Biochemist: What surface of the target, a DUF2911 domain-containing protein, does this nanobody cover?

The target sequence: MRLPSVVSVLALAATATTLHAQGPMRVAPSGRATTEVELTFVDSAARAAAQPAKIRIDYGQPHLRGRRLGTDSLVPYDKVWRTGANAPTTLTTDVDLVIGGANVPKGSYILQTIPGRTGWKLMIQRNGAQSQAAPSTAFDPAIDVARVDLRQMTLPLAVESLTFWLIPTLQPAGQTGAPRGELRLAWGTIGLATDWSVR

The starting nanobody: QVQLQESGGGLVQPGGSLRLSCAASGLTISGKDMSWYRQAPGKERELVATTFKINGGTQYADSVKGRFTISRDNAKNTVSLQMNSLKPEDTAVYYCNLDNIYSSSGDDYWGQGTQVTVSS

Modelled complex:
Amino acid sequence: MRLPSVVSVLALAATATTLHAQGPMRVAPSGRATTEVELTFVDSAARAAAQPAKIRIDYGQPHLRGRRLGTDSLVPYDKVWRTGANAPTTLTTDVDLVIGGANVPKGSYILQTIPGRTGWKLMIQRNGAQSQAAPSTAFDPAIDVARVDLRQMTLPLAVESLTFWLIPTLQPAGQTGAPRGELRLAWGTIGLATDWSVR
Amino acid sequence: QVQLQESGGGLVQPGGSLRLSCAASGLTISGKDMSWYRQAPGKERELVATTFKINGGTQYADSVKGRFTISRDNAKNTVSLQMNSLKPEDTAVYYCNLDNIYSSSGDDYWGQGTQVTVSS
Repeated sequence: MRLPSVVSVLALAATATTLHAQGPMRVAPSGRATTEVELTFVDSAARAAAQPAKIRIDYGQPHLRGRRLGTDSLVPYDKVWRTGANAPTTLTTDVDLVIGGANVPKGSYILQTIPGRTGWKLMIQRNGAQSQAAPSTAFDPAIDVARVDLRQMTLPLAVESLTFWLIPTLQPAGQTGAPRGELRLAWGTIGLATDWSVR
Repeated sequence: QVQLQESGGGLVQPGGSLRLSCAASGLTISGKDMSWYRQAPGKERELVATTFKINGGTQYADSVKGRFTISRDNAKNTVSLQMNSLKPEDTAVYYCNLDNIYSSSGDDYWGQGTQVTVSS
């Protein structure tokens, strides 16, 4: 019977190489960008007892770089578009939401769109391997949580880089309605919006 | 290692033609958006033409539309720019670029450039 002769505890220390790089910088060609809203309790005791809840969108940020959006260009009409670059665009929410009239329970989701000449749809999909960059426009309840209309506007100045906003709408003083606001995105001269509210 | 290598530049008289080629190595250009940019002395680099992965769609700068044609050959892993009716204003260093918004690392690849000079 052969005994293992030595227990070598090779602690693989992850050496963090400190980067001291110098020199000119540039905007990353398709870096990550984020937008986030914090929600807190009205009651001061509840607020003191808990961290704020968050609604967050994390996305890859492509740039125009002289190109124009259109059906035979950066984003195809009537086909699913990643609505970002590289890793998927994600929505993470600590609270149950209503987005564009659709229920979106707390959790993590993939956001995609279907560009259209007469209107865009926002796709909200379960976060999983099969939900990334799926090419089909058919609704699949195993993947799709919701598909909602986006209000579209033409922007007066082109937005060079894809940008998302979560814009809270403050409630008037003395009112008790659920938190709400707009979800917006823009790229080029295309602006898109829908509503969000806490359920 | 991804590399883009341009070729086909040179000196040509006004009204002449040149064909630029960009050979890619380290990745397959199939499924990628590929572009040509140019930079004249003292000017910012500008987009000349793009070939999109989507149905082979193309875009051109207004200044070259009708004179230049971008094409790709996925089998040879190359992108080309046919430049006809060349003008002195087309004098620049021409760069091949790969910028696929679907790339997972945000990789943005450029060639070293090829000089095009349009002069009598």

Structural biologist: Mostly loops, where the target presents Arg26, Arg65, Arg67 and Arg68 alongside nonpolar residues such as Pro62, Leu74 and Trp81. The binder meets them with CDR2, CDR3 and part of its framework. Numbering runs sequentially along each chain, not by an antibody scheme. All the structures and binding outcomes here are computed, not measured.

Biochemist: The first trial changes binder Asn55 to Trp, Gln59 to Asp and Ile101 to Tyr. Does it match, exceed or fall short of the starting design?

Structural biologist: Its predicted binding falls far short, and no reliable pose emerges. Originally, Gln59 in CDR2 hydrogen-bonds to the backbone of target Arg68, Ile101 in CDR3 rests against target Pro62 and Trp187, and binder Asn55 has no steady partner. Tyrosine may crowd that nonpolar site, but the effects cannot be separated.

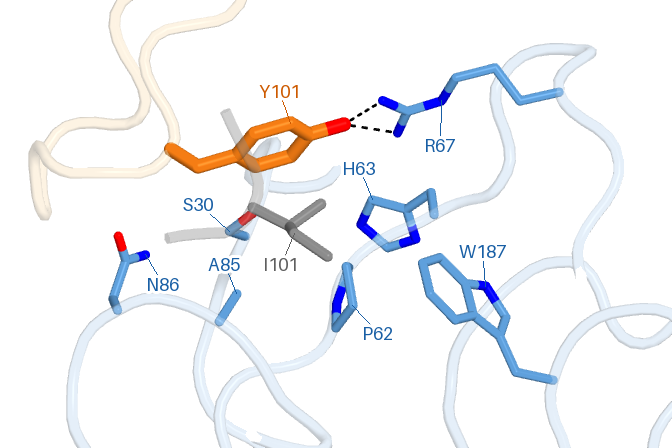
Binder Ile101 to Tyr, with the old side chain gray, the new one orange, and target residues including Pro62 and Trp187 blue. In every panel, a dashed line is a polar contact in that particular model; a bond that most other predictions lack is treated as absent in the text.

Biochemist: Do Ile54 to Phe, Asp99 to Val and Tyr102 to Trp make the nanobody bind better?

Structural biologist: No, predicted binding is far worse, with no trustworthy placement. In the starting design, binder Ile54 touches target Pro76, binder Tyr102 touches target Trp81, and binder Asp99 forms salt bridges with target Arg65 and Arg67. Valine removes that charge pairing, though the enlarged side chains may also hurt.

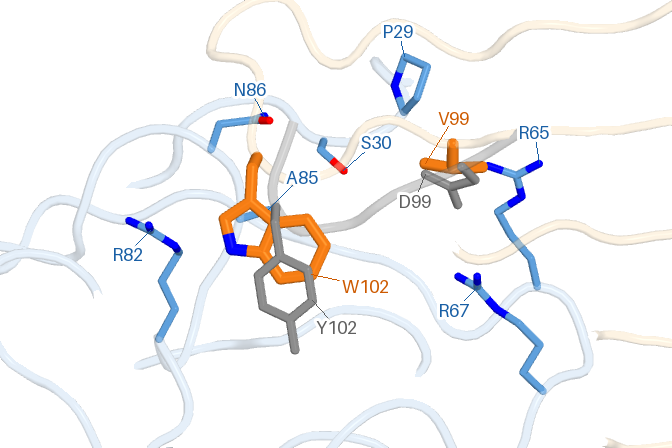
Binder Tyr102 to Trp and Asp99 to Val, laid onto the earlier pose beside target Arg65, Arg67 and Arg82.

Biochemist: How does the nanobody bind with Gly57 to Ile, Ser103 to Arg and Asp108 to Glu?

Structural biologist: Much more weakly in the prediction, which leaves its position uncertain. Beforehand, binder Gly57 has no steady contact, binder Ser103 pairs backbones with target Asn86, and binder Asp108 forms salt bridges with target Arg26 and Arg65. Bringing another arginine to this positive surface is one plausible cost.

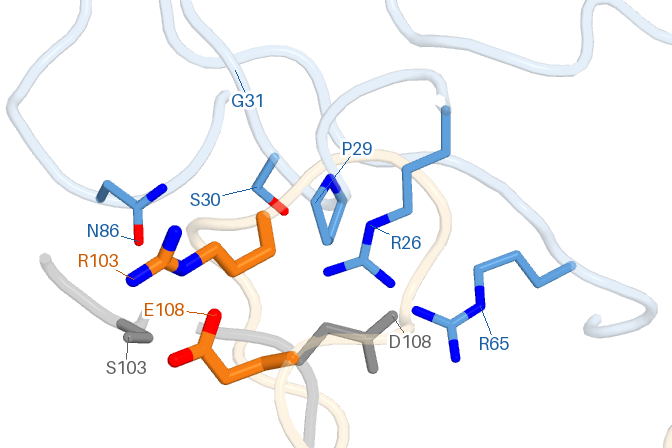
Binder Asp108 to Glu and Ser103 to Arg, laid onto the earlier pose near target Arg26, Arg65 and Asn86.

Biochemist: Which way does binding move with Ser103 to Asp alone, in CDR3?

Structural biologist: Upward, by prediction, so this becomes the running best. The backbone hydrogen bond with target Asn86 persists, and binder Phe52 gains contact with target Asp72. A negative side chain probably suits the neighborhood of target Arg82.

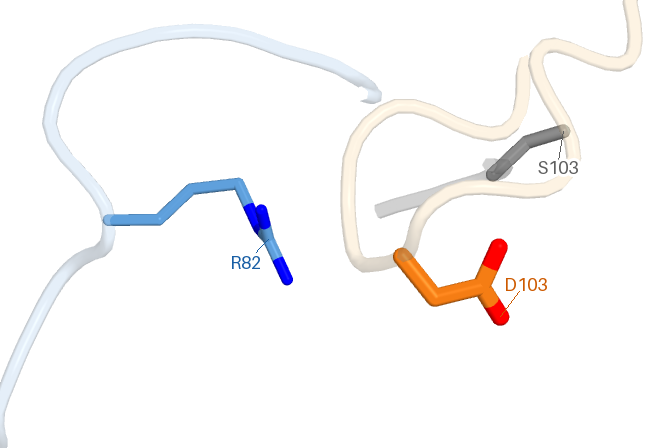
Binder Ser103 to Asp near target Arg82, with the old binder laid onto the new pose.

Biochemist: On top of that, is binding worse or better with binder Ile54 to Leu, Tyr102 to Phe and Asp107 to Glu?

Structural biologist: Better, as modelled, and all three carry forward. Binder Leu54 keeps the contact with target Pro76 and adds packing and a backbone hydrogen bond to target Ser73. Binder Asn55, Gly57 and Tyr60 also gain hydrogen bonds to that loop.

Where binder Tyr102 bonds through its backbone to target Arg82, Phe102 nestles among target Pro62, Leu74, Trp81, Arg82 and Trp187 and pairs backbones with target Asn86. Dropping the hydroxyl may let the ring settle into this largely nonpolar pocket, though no substitution is isolated. Binder position 107 has no steady contact either way.

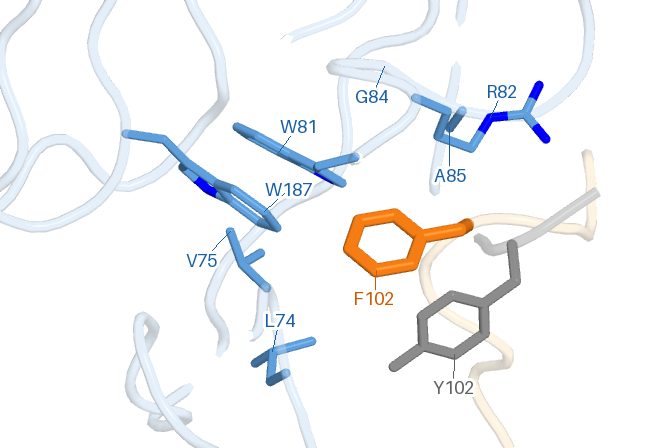
Binder Tyr102 to Phe among target Leu74, Trp81, Arg82 and Trp187.

Biochemist: What does Thr50 to Val, in CDR2, do to affinity?

Structural biologist: It raises predicted affinity, and Val50 joins the running best. Valine swaps a hydroxyl for a methyl, but both residues only graze target Arg67, so the contacts do not explain the gain.

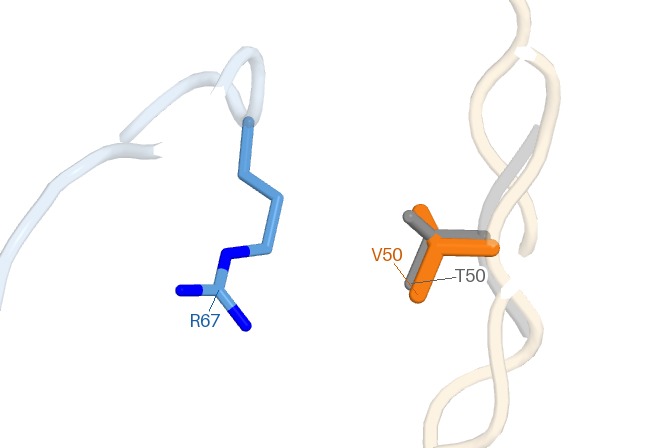
Binder Thr50 to Val beside target Arg67.

Biochemist: With Asp103 to Trp and Gly106 to Gln, does the binder match, exceed or fall short of the running best?

Structural biologist: It is predicted to fall far short. Binder Asp103 by now forms a salt bridge with target Arg82, whereas tryptophan merely leans on that arginine. Binder Gln106 loses glycine's faint touch on target Pro29, and hydrogen bonds to target Ser73 disappear. Packing may be a poor replacement for charge here.

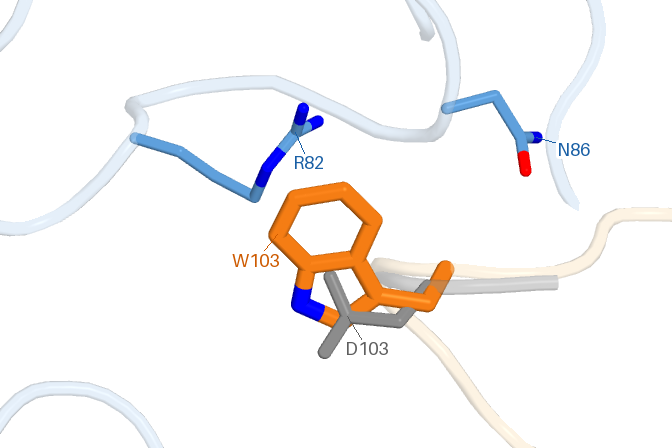
Binder Asp103 to Trp with target Arg82 and Asn86.

Biochemist: Do binder Phe52 to Trp, Asn55 to Asp and Gly106 to Leu improve binding?

Structural biologist: No, computed binding drops sharply, without a dependable pose. In the running best, binder Phe52 lies against target Arg67, Ser73 and Leu74, binder Asn55 bonds to the backbone of target Asp72, and binder Gly106 brushes target Pro29. The larger residues may not fit, and the new aspartate could repel target Asp72.

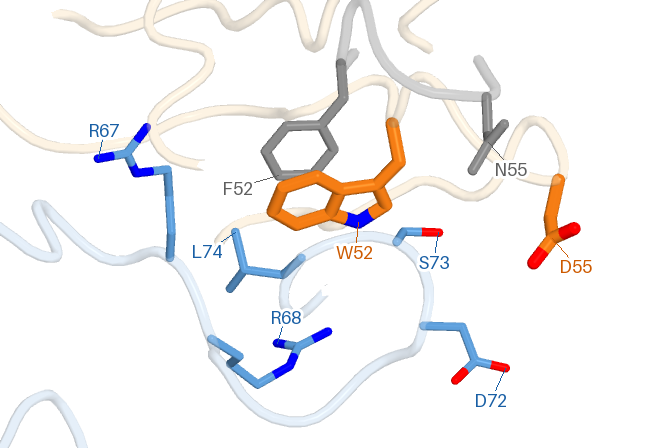
Binder Phe52 to Trp and Asn55 to Asp near target Arg67, Asp72, Ser73 and Leu74.

Biochemist: How does the nanobody bind with Phe52 to Tyr and Asp108 to Trp?

Structural biologist: Far more weakly than the running best, according to the model, and its pose shifts. Binder Tyr52 leaves phenylalanine's site for target Val80. Binder Trp108 lands on target Val75 and Pro76, giving up the salt bridges to target Arg26 and Arg65, which may help hold the original orientation.

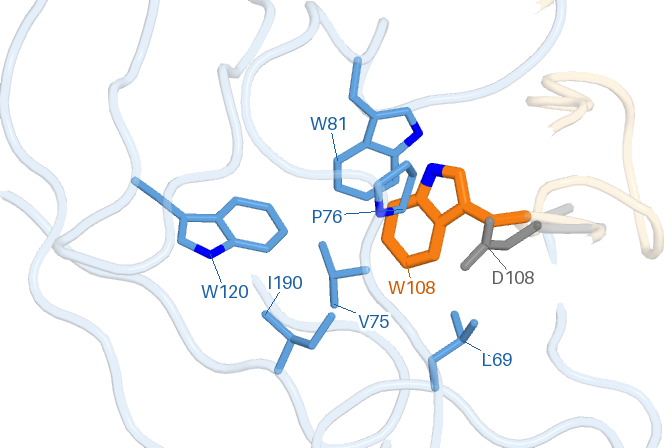
Binder Asp108 to Trp near target Val75, Pro76 and Trp81, with the old binder laid onto the new pose.

Biochemist: In which direction does Gly57 to Leu, in CDR2, take binding?

Structural biologist: Downward, in the prediction. Leucine touches target Ser73, but glycine's backbone hydrogen bond to that serine goes, as do the contacts binder Phe52 and Leu54 make with it. A bulky side chain here probably keeps the loops from approaching closely.

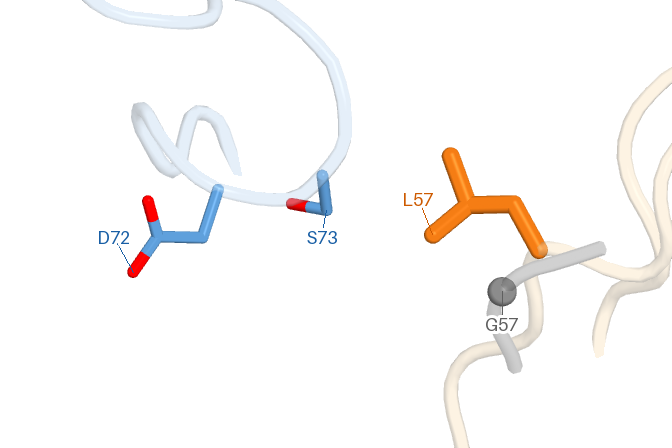
Binder Gly57 to Leu beside target Asp72 and Ser73.

Biochemist: Is binding worse or better with Lys32 to Tyr in CDR1 and Ser105 to Lys in CDR3?

Structural biologist: It is predicted to be better, and both enter the running best. Binder Ser105 only skims target Asn86, while Lys105 hydrogen-bonds to it through its backbone. Binder Tyr37 also gains a hydrogen bond to target Arg65. Binder position 32 has no steady contact before or after, but an indirect contribution remains possible.

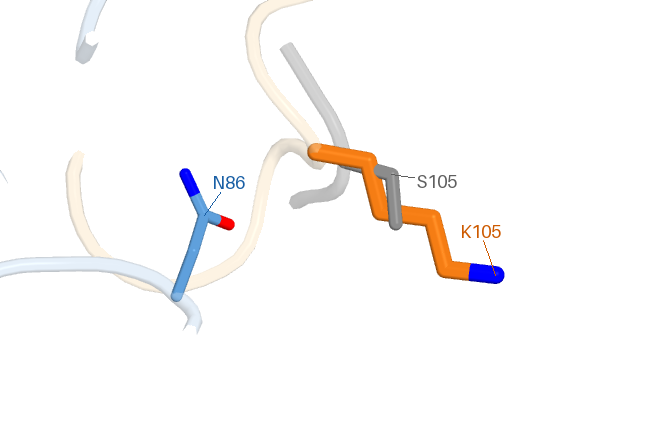
Binder Ser105 to Lys beside target Asn86.

Biochemist: What do binder Phe52 to Leu, Asp103 to Ser and Glu107 to Asp do to affinity?

Structural biologist: They greatly reduce expected affinity. Binder Leu52 still reaches target Arg67 and Leu74 but misses Ser73. Binder Ser103 lacks the salt bridge to target Arg82, and binder Asp107 loses a glancing contact with target Pro29. A new salt bridge from binder Asp33 to target Arg67 apparently cannot compensate.

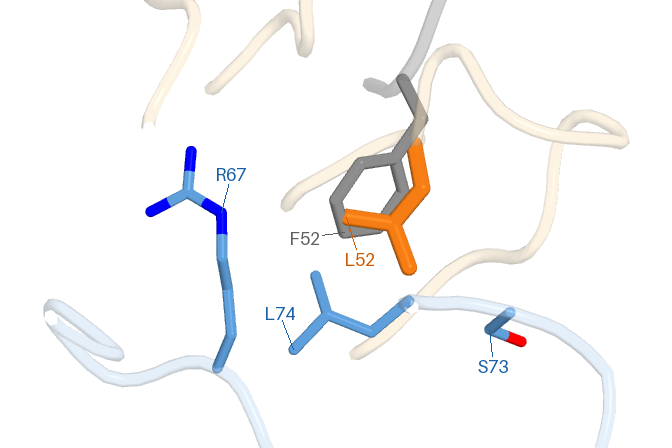
Binder Phe52 to Leu with target Arg67, Ser73 and Leu74.

Biochemist: Does binder Asp99 to Ser retain, exceed or fall short of the running best's binding?

Structural biologist: It falls far short, as computed. Salt bridges to target Arg65 and Arg67 give way to a hydrogen bond with Arg67, and binder Tyr37 and Leu54 lose contacts too. Since this substitution stands alone, it is good evidence that the site favors a negative charge.

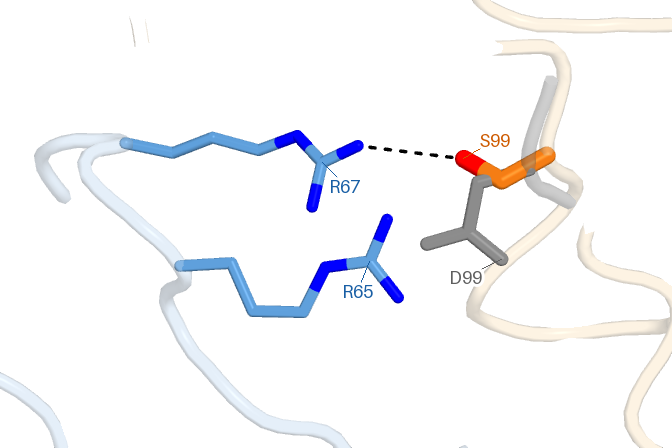
Binder Asp99 to Ser with target Arg65 and Arg67.

Biochemist: Does the nanobody bind better with Leu54 to Phe and Ile101 to Pro?

Structural biologist: No, it is predicted to bind much worse. Binder Phe54 keeps target Pro76 but loses Ser73. Binder Ile101 contacts target Pro62, Arg67 and Trp187 and bonds through its backbone to target Ser30, whereas proline just brushes target Asn86. Proline restricts the backbone and lacks an amide hydrogen, so it may distort CDR3.

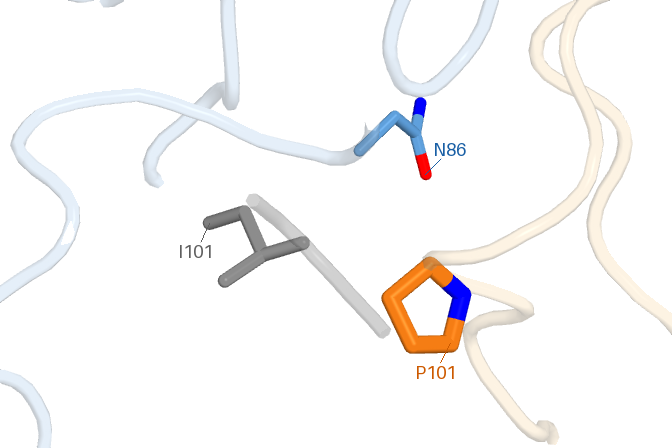
Binder Ile101 to Pro near target Asn86, with the old binder laid onto the new pose.

Biochemist: How does a binder with Phe52 to Pro and Phe102 to Tyr compare with the running best?

Structural biologist: Its modelled binding is far weaker, with no convincing arrangement of the complex. Proline removes the ring that covers target Arg67, Ser73 and Leu74, while tyrosine adds a hydroxyl to the ring lodged by target Trp81 and Trp187. Either could be responsible.

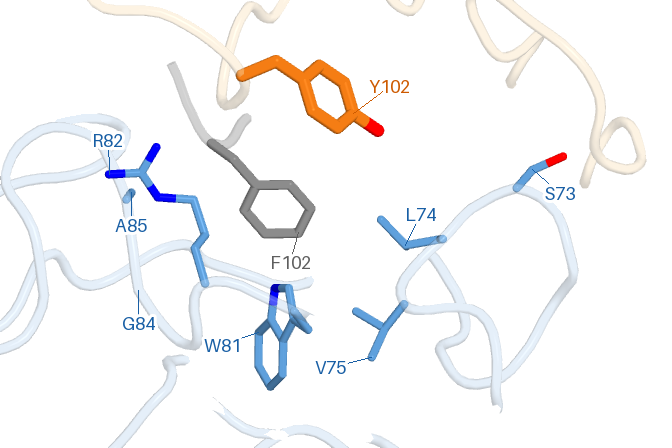
Binder Phe102 to Tyr, laid onto the earlier pose among target Leu74, Trp81 and Arg82.

Biochemist: Which way does binding go with binder Val50 to Thr, Asp103 to Ser and Lys105 to Ser?

Structural biologist: Steeply downward, by prediction. Binder position 50 still grazes target Arg67, and binder position 105 keeps its backbone bond to target Asn86, so that bond does not require lysine. Binder Ser103 forfeits the salt bridge to target Arg82, and hydrogen bonds to target Ser73 vanish. This agrees with the earlier individual gains from binder Asp103 and Val50.

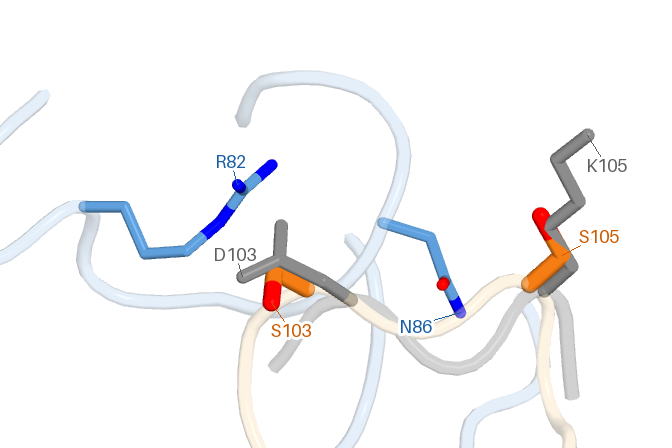
Binder Asp103 to Ser and Lys105 to Ser with target Arg82 and Asn86.

Biochemist: Is binding worse or better with binder Leu54 to His?

Structural biologist: Worse, in the model. Leucine rests against target Ser73 and Pro76, whereas histidine finds no steady partner, and the backbone bonds from binder positions 54 and 57 to that serine go. A polar ring seems less suited here than an aliphatic side chain.

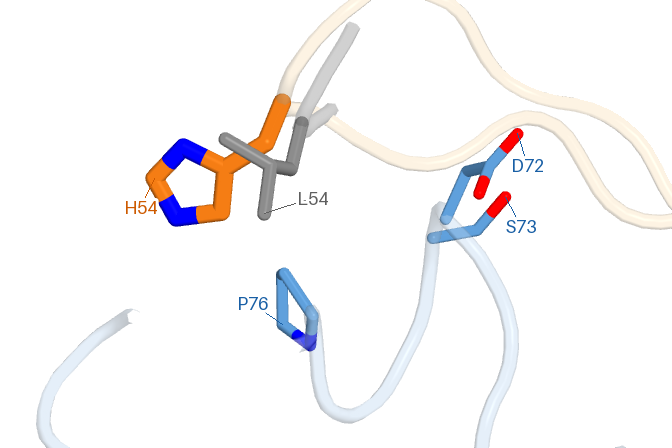
Binder Leu54 to His near target Asp72, Ser73 and Pro76.

Biochemist: What happens to affinity with binder Phe52 to Ile and Gly106 to Ala?

Structural biologist: Predicted affinity declines. Binder Ile52 keeps phenylalanine's partners, but binder Ala106 loses light contacts with target Arg26, Pro29 and Asn86. Binder Tyr37, Leu47 and Leu54 also lose contacts, while binder Asp33 and Val50 gain them at target Arg67. Either substitution might disturb the surrounding fit.

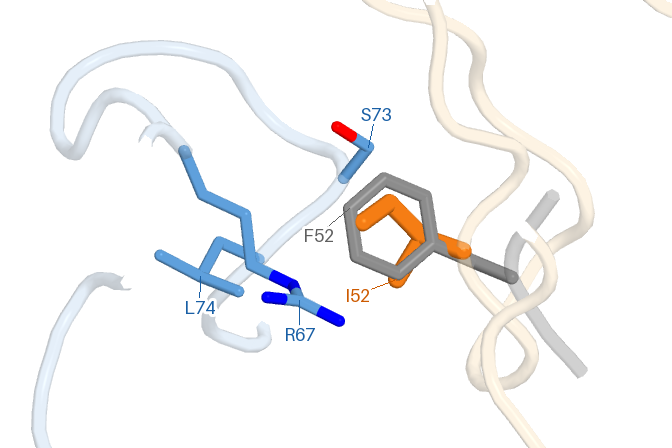
Binder Phe52 to Ile with target Arg67, Ser73 and Leu74.

Biochemist: Which design is best overall?

Structural biologist: The one carrying Lys32 to Tyr, Thr50 to Val, Ile54 to Leu, Tyr102 to Phe, Ser103 to Asp, Ser105 to Lys and Asp107 to Glu. It is predicted to bind far better than the start, with a confidently modelled interface.

Its sequence: QVQLQESGGGLVQPGGSLRLSCAASGLTISGYDMSWYRQAPGKERELVAVTFKLNGGTQYADSVKGRFTISRDNAKNTVSLQMNSLKPEDTAVYYCNLDNIFDSKGEDYWGQGTQVTVSS

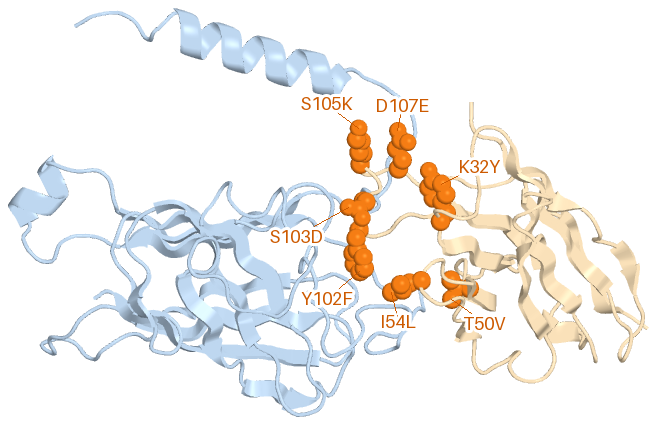
The whole final complex, with the target pale blue, the binder pale orange, and side chains that differ from the start as orange spheres.

Biochemist: What does this target want from a binder?

Structural biologist: The predictions favor acidic CDR3 residues facing its arginines: binder Asp99 at target Arg65 and Arg67, binder Asp103 at target Arg82, and binder Asp108 at target Arg26 and Arg65. The first two have support from single substitutions. They also favor nonpolar binder Ile101 and Phe102 against the patch around target Pro62 and Trp187.

In CDR2, they favor aromatic Phe52, aliphatic Leu54 and tiny Gly57 close to target Ser73, plus Val50 for reasons the contacts leave open. Framework Tyr37 and Leu47 add support at target Arg65 through Arg67.

They disfavor removing the binder's paired acids, adding bulk at its position 57 or placing histidine at 54. Replacing binder Phe52, enlarging Gly106 or introducing proline at 101 also looks unfavorable, though those substitutions appear only in combination with others.